# Designing a minibinder against a DUF7079 family protein

The target was a DUF7079 family protein from Pseudomonadota.

Target sequence: MLPPGEDLKDRQPVWDYLQYFWMDTDPEILFPRIVNICANSKYSLDEIEQIFWNELEPAVGFNLWGIAGEWAGFEIDWLSERILKKNRFGRPLPLRQLRPHASHWWGRLKSAVSARRDSEHAGSVA

Starting binder sequence: SKEEEDIEKAVKLFTESIKNAKKFKKSKDKKEKKKLFKKITEKWDKLEQYGPAFIGLIAVAEKAKEKGIPIEDLSKEEIKKKLKEWLKSR

Predicted complex (target, then binder):
């Protein structure tokens, strides 16, 4: 997978929708749209997992305090700059097991994107 | 000790971030909110540098959330106590 700074055009729509899993609002409302953006992206499920845990979590994990609950999400330009700043050569901190809300939604997202891609493939081949 | 010093610094950053977030939510001044937002993100980034203490503080915060306890209701001493307990049991 390309470094995020070399992949902004394709990466930004995915970032813009994945961030909602770290907001105070119920992700269920936006979930179908998040699934569509991810399923139509060029990224494999493994790559989306890396974006979710290695790019979004480090950038917006601070929203543990719920401050973005006033906003529909962070501005994409600010979010992009923060992701690039937080993007580290090396391993992110192992916070996945400590984030039960995000882990739950990751599981749901992975299943839904997989199902959407399988459905589109079956429909294409009909 | 080095570990005790890291615990003190991490707890301080953590509690300051909680106070700034509380002020942010109450503020109606856009300029003040921008200033607080910057402080919150900067203190979070510094907090991450404390490795095990940072991870332990996330665990303390997520446990409080699971129990329905607002993190701002925990005293600095209670947060420090829970962090030390987590570090012993990791």
């Amino acid at each position: 997978m390309l470094p995020p700074g070399e992949d902004l055009k394709d990466r930004q729509p995915v970032w813009d929708y994945l961030q909602y899993f770290w907001m105070d609002t119920d992700p269920e409302i936006l979930f179908p749209r998040i699934v569509n953006i991810c399923a139509n992206s060029k990224y494999s499920l493994d790559e989306i997992e890396q974006i979710f845990w290695n790019e979004l979590e480090p950038a917006v994990g601070f929203n543990l305090w719920g401050i973005a609950g006033e906003w529909a999400g962070f501005e994409i330009d600010w979010l992009s700059e923060r992701i690039l700043k937080k993007n580290r050569f090396g391993r992110p901190l192992p916070l996945r097991q400590l984030r039960p809300h995000a882990s739950h939604w990751w599981g749901r997202l992975k299943s839904a994107v997989s199902a959407r891609r399988d459905s589109e493939h079956a429909g294409s081949v009909a | 000790s080095k570990e005790e010093e890291d615990i003190e610094k991490a707890v301080k950053l953590f509690t300051e971030s909680i106070k700034n977030a509380k002020k942010f939510k109450k503020s109606k001044d856009k300029k003040e909110k921008k200033k607080l937002f910057k402080k919150i993100t900067e203190k979070w980034d510094k907090l991450e540098q404390y490795g095990p203490a940072f991870i332990g503080l996330i665990a303390v915060a997520e446990k409080a959330k699971e129990k329905g306890i607002p993190i701002e209701d925990l005293s600095k001493e209670e947060i420090k106590k829970k962090l030390k307990e987590w570090l012993k049991s990791r």

All structures and binding outcomes below were computed, and none was measured.

## 1. K25I, F37H, E48D

In the starting binder, the first parent, K25 hydrogen-bonded to the backbone of target W65. Binder F37 lay against target F62, I67, W71, F74 and W78, and binder E48 formed a salt bridge with target K86.

The mutations brought a large predicted loss, and the parent was kept. The variant could not be placed reliably on the target. Polar histidine may suit that hydrophobic patch poorly, and isoleucine has no side-chain hydrogen-bond donor.

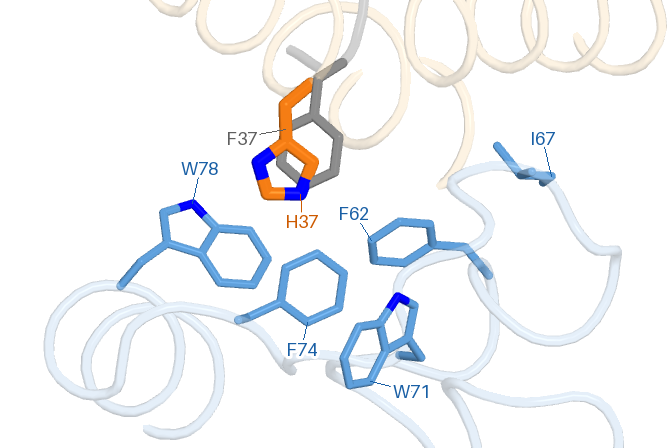
F37H beside target F62, I67, W71, F74 and W78, with the old side chain gray, the new one orange and target residues blue. Throughout, dashed lines are the polar contacts of just the one model drawn; the text goes by what most predictions agree on, which may be fewer bonds.

## 2. E48I, I55L, E62N

Binder E48 paired with target K86, and binder I55 touched target L98. Binder E62 formed a salt bridge with target R99 and rested against P100.

Predicted binding was much weaker, so the variant was dropped. No dependable pose emerged. Removing acidic partners from both basic sites at once may have been too costly.

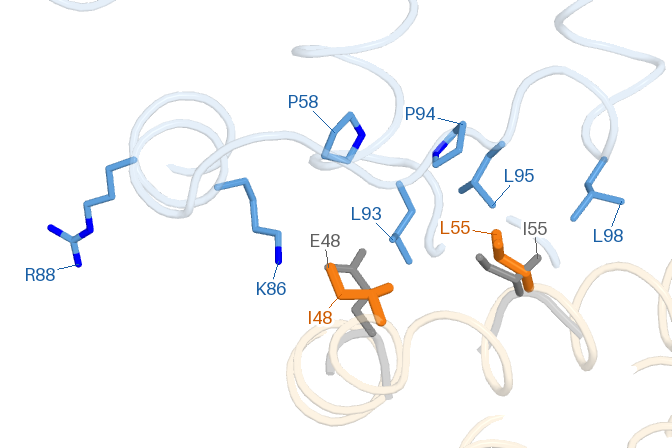
I55L and E48I near target K86, L95 and L98.

## 3. F14Y, A21M, D45E

Binder F14 and A21, in the first helix, both touched target W65. Binder D45, in the second, formed salt bridges with target R82 and K86.

The calculation strongly disfavored this variant, and the parent stayed. Its placement was uncertain. Every replacement was larger than the original, so crowding is a possible explanation.

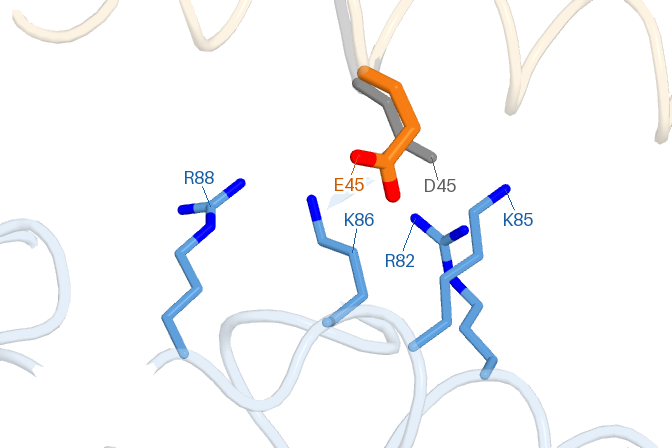
D45E, overlaid on the parent's pose, near target R82 and K86.

## 4. S17I, E48W, E62V

Binder S17 contacted target W65, while the binder's glutamates paired with target K86 and R99.

Predicted affinity decreased sharply, and the mutations were discarded. Binder I17 found no stable partner, W48 lay against target P58, P92 and L93, and V62 retained only target P100. Binder A21 also lost target W65, and binder W44 lost target L64. The new hydrophobic contacts apparently could not repay the lost salt bridges and packing.

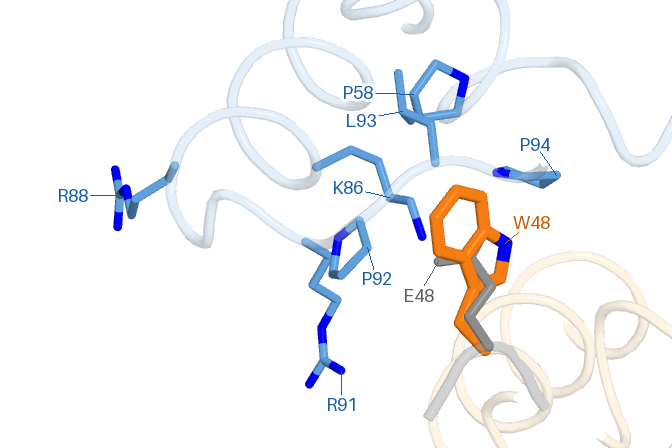
E48W among target P58, K86, P92 and L93.

## 5. K46E, E48T, I55L

Binder K46 had no persistent target contact, E48 paired with target K86, and I55 touched target L98.

Predicted binding was essentially unchanged, and the parent was retained. Binder E46 stayed free, T48 only grazed target K86 and L93, and L55 reached both target L95 and L98. The salt bridge from binder position 48 therefore seemed dispensable, at least alongside these mutations. That cast more suspicion on E62N in variant 2.

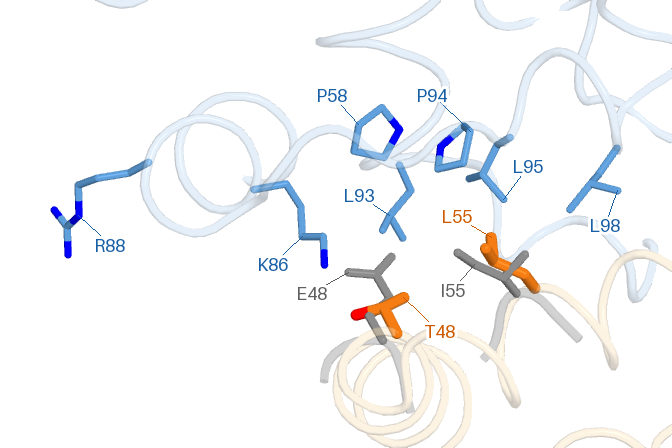
I55L and E48T near target K86, L93, L95 and L98.

## 6. T41V, E48K, F54R

Binder T41 rested on target F62, and binder E48 paired with target K86. Binder F54, in the third helix, lay against target L93 and L95.

The predicted effect was strongly negative, leaving the parent in place. The model found no convincing pose. Lysine may have been repelled by target K86, and arginine would have put a charge against the leucines.

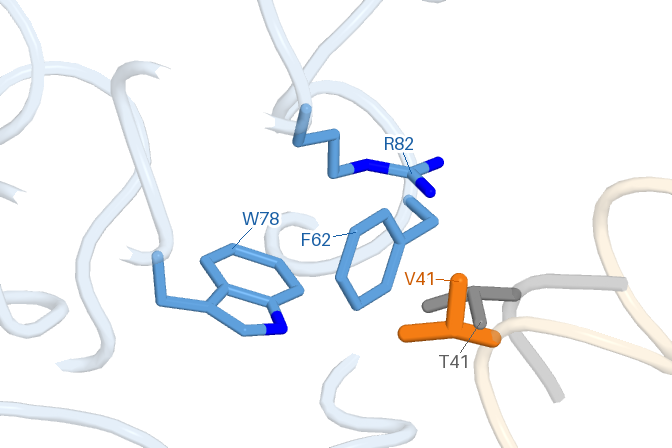
T41V near target F62, W78 and R82.

## 7. A21Y, K25I, E48V

Binder A21 touched target W65, binder K25 hydrogen-bonded to that residue's backbone, and binder E48 paired with target K86.

A large predicted loss ruled this variant out. With no reliable pose, the cause remained open, although tyrosine may have been too bulky for a site that held alanine.

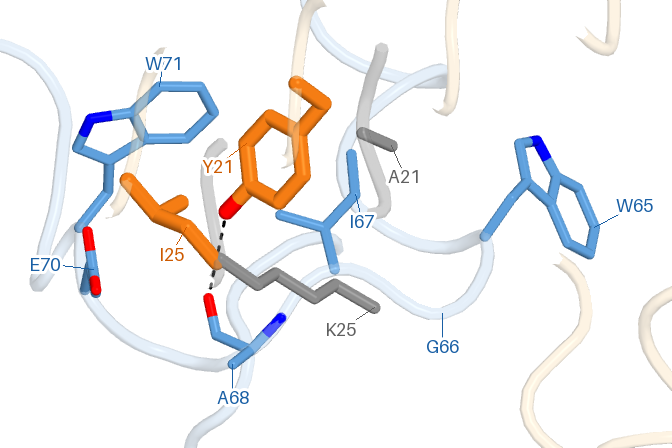
A21Y and K25I beside target W65, G66 and I67.

## 8. F14V, F24L, F54M

These binder phenylalanines touched target W65, I67 and the L93/L95 pair, respectively.

Predicted binding was weaker, and the parent stood. In a shifted pose, binder V14 still touched target W65, L24 met target A68, and M54 had no lasting contact. Binder S17, A21 and K25 lost their hold on target W65, while binder A61 gained one. The slimmer side chains probably covered these hydrophobic surfaces less well.

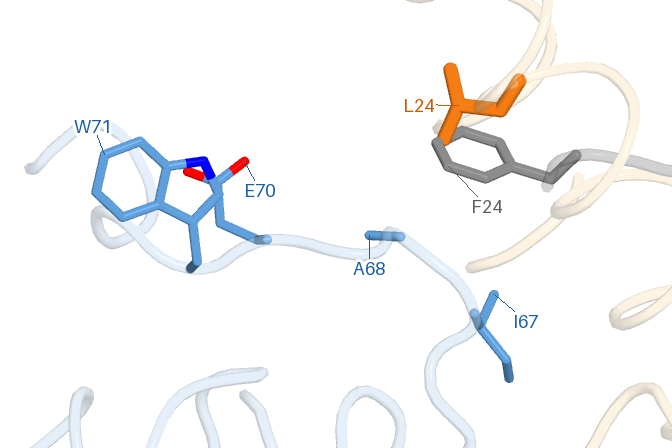
F24L near target I67 and A68.

## 9. A10G, F37L, K38D

Binder A10 and K38 had no consistent target contacts. Binder F37 occupied the patch formed by target F62, I67, W71, F74 and W78.

The result was a predicted gain, and this variant became the parent. Binder L37 kept target F62, F74 and W78, D38 brushed target W78, and G10 made no contact. As the pose shifted, binder I40 gained target F62, and binder T41 gained target W78. Target W65 exchanged binder S17, I18 and A21 for A61. Leucine may have let the second helix settle closer, although its contribution was not isolated.

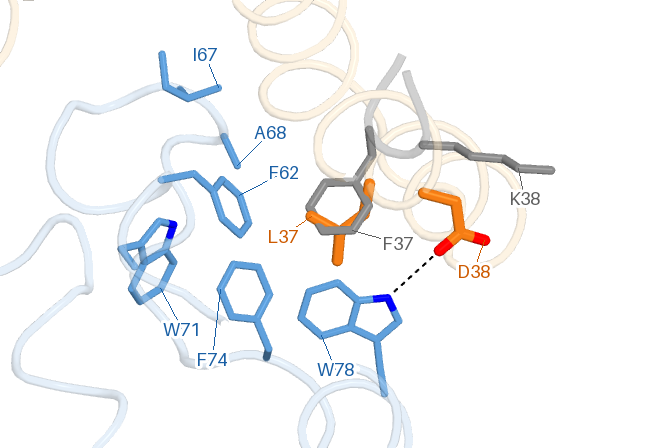
F37L and K38D near target F62, F74 and W78.

## 10. K33E, L37F, D38M

Binder K33 had no stable target contact, L37 sat against target F62, F74 and W78, and D38 lightly touched target W78.

Predicted affinity fell steeply, so the parent remained. Binder F37 kept the leucine's partners and added target A68, while E33 and M38 made no steady contact. Binder D45 gained a salt bridge with target K85. These contacts did not explain the loss, though it was consistent with leucine fitting better than phenylalanine.

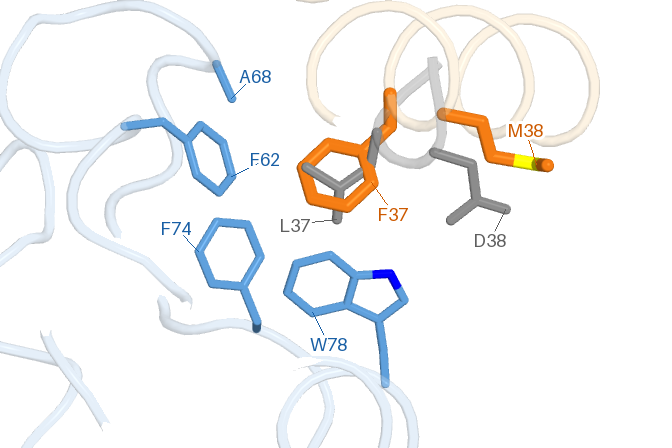
L37F and D38M near target F62, A68, F74 and W78.

## 11. L37H, D45S, I71E

Binder L37 contacted target F62, F74 and W78, and binder D45 paired with target R82 and K86. Binder I71, in a loop, grazed target W65.

This combination was heavily disfavored by the calculation and was not kept. No trustworthy pose was obtained. Histidine again brought polarity to the aromatic patch, and serine could not form salt bridges; either might have contributed.

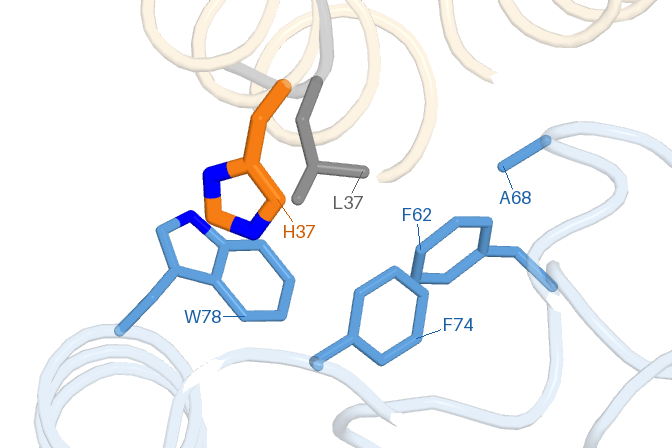
L37H, overlaid on the parent's pose, near target F62, F74 and W78.

## 12. D29S, I58V, R90Q

Binder D29 and R90 lay in loops without persistent target contacts. Binder I58, in the third helix, touched target W65 and R99.

Predicted affinity increased, and all three mutations were carried forward. Binder V58 kept only target R99, while S29 and Q90 remained unengaged. The smaller valine may have eased the fit, but the contacts gave no clear explanation.

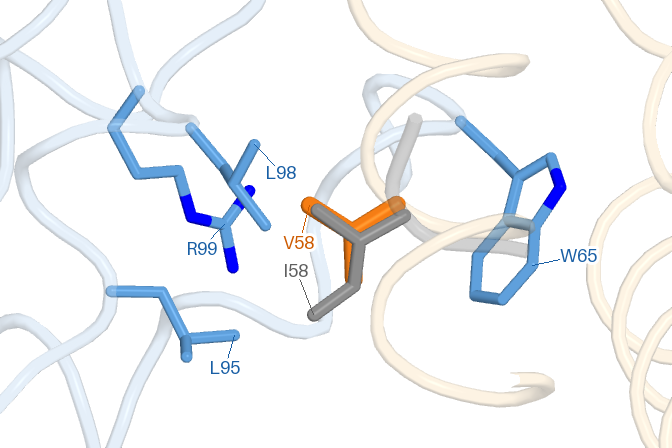
I58V near target W65 and R99.

## 13. F24Y, K25E, D45Q

Binder F24 skimmed target I67, and binder K25 lightly touched target W65, G66 and I67. Binder D45 paired with target R82 and K86.

Binding was predicted to be far weaker, and the parent was unchanged. The variant had no well-defined placement. Glutamine lacks the charge for salt bridges, and glutamate cannot donate a hydrogen bond to the target loop's backbone, so both were plausible causes.

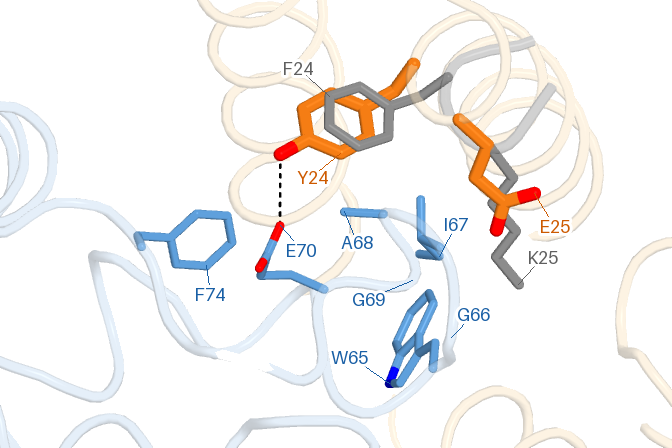
F24Y and K25E beside target W65, G66 and I67.

## 14. F14Y, E48D, I71F

Binder F14 and I71 both rested against target W65. Binder E48 formed salt bridges with target K86 and R91.

The predicted effect was large and negative, so the variant was set aside. Binder Y14 hydrogen-bonded to the backbone of target W65 and touched I67, which binder S17 also reached. Binder D48 and F71 had no stable contacts. Since variant 5 tolerated losing the E48 salt bridge, disturbed packing around target W65 may have mattered more.

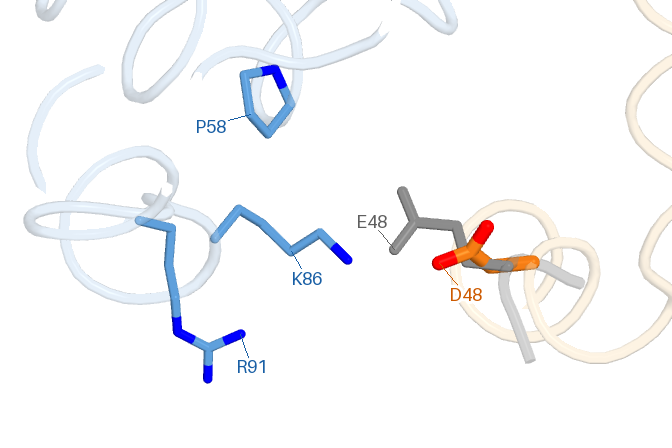
E48D near target P58, K86 and R91.

## 15. K39E, I55K, K67E

Binder K39 and K67 had no lasting target contacts, and binder I55 touched target L98.

The calculation favored this variant, which became the parent. Binder K55 still touched target L98, presumably through its hydrocarbon stem, while E39 and E67 stayed free. The more negative net charge may have suited the target's basic residues, but no new contact explained the predicted gain.

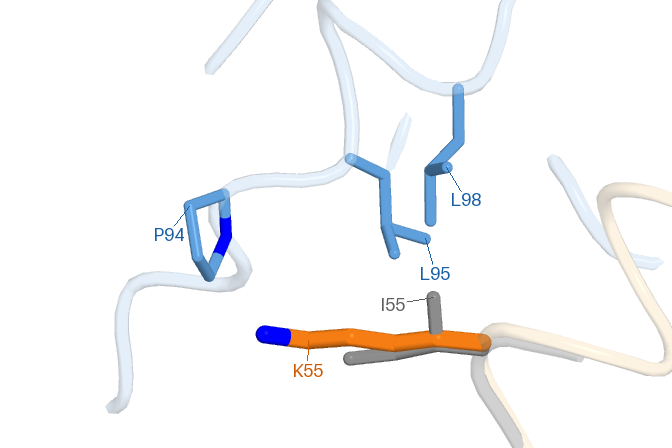
I55K near target P94, L95 and L98.

## 16. A21L, I40Y, E62F

Binder A21 touched target I67, and binder I40 touched target F62 and I67. Binder E62 lay against target L64, R99 and P100 and formed a salt bridge with R99.

The outcome was a large predicted loss, and the parent was kept. No credible pose was found. Larger side chains may have crowded target I67, and phenylalanine could not replace the salt bridge.

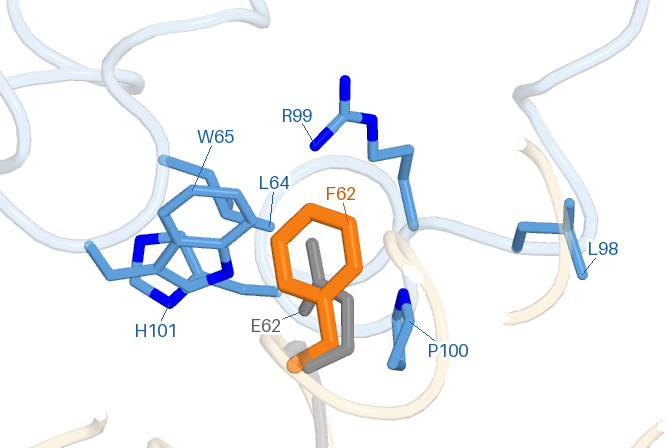
E62F, overlaid on the parent's pose, near target L64, R99 and P100.

## The final design

Variant 15 was the best design, with a confidently modelled interface and far stronger predicted binding than the start. It carried A10G, D29S, F37L, K38D, K39E, I55K, I58V, K67E and R90Q.

Final binder sequence: SKEEEDIEKGVKLFTESIKNAKKFKKSKSKKEKKKLLDEITEKWDKLEQYGPAFKGLVAVAEKAKEEGIPIEDLSKEEIKKKLKEWLKSQ

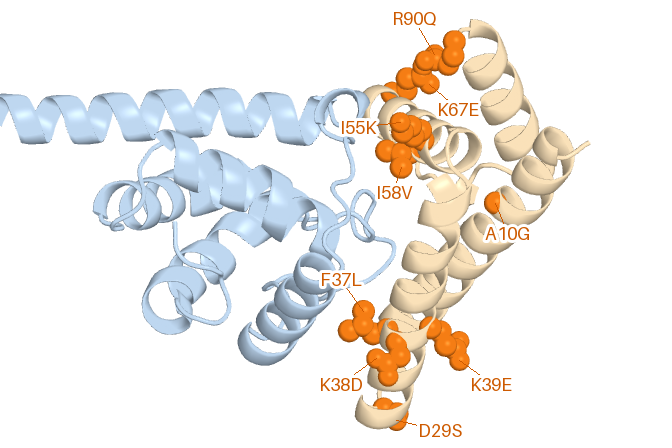
The whole final complex, with the target pale blue, the binder pale orange and side chains that differ from the start as orange spheres.

## What the predictions favor

Because mutations always came in groups, preferences at single positions are inferences.

The predictions favored a hydrophobic center. Binder L37, I40, T41 and W44 surrounded target F62, with L37 also reaching F74 and W78. Binder F14, W44, A61 and I71 enclosed target W65. Along the third helix, binder F54 met target L95, V58 met R99, and K65 met H101. Binder position 55 touched target L98 as isoleucine, leucine or lysine.

They also favored acids opposite the target's basic residues: binder D45 for target R82 and K86, and binder E62 for target R99. Every variant altering either acid suffered a large predicted loss, as did those replacing binder K25, which finally hydrogen-bonded to the backbone of target G66. Binder E48 paired with target K86, although threonine was tolerated there in one variant.

Binder changes to avoid, by these predictions, include histidine or a return to phenylalanine at 37, bulk at 21 or 40, and replacing F14 or F54. The predicted gains came from small changes in side-chain size or character at the interface, combined with mutations outside it, while the salt bridges were preserved.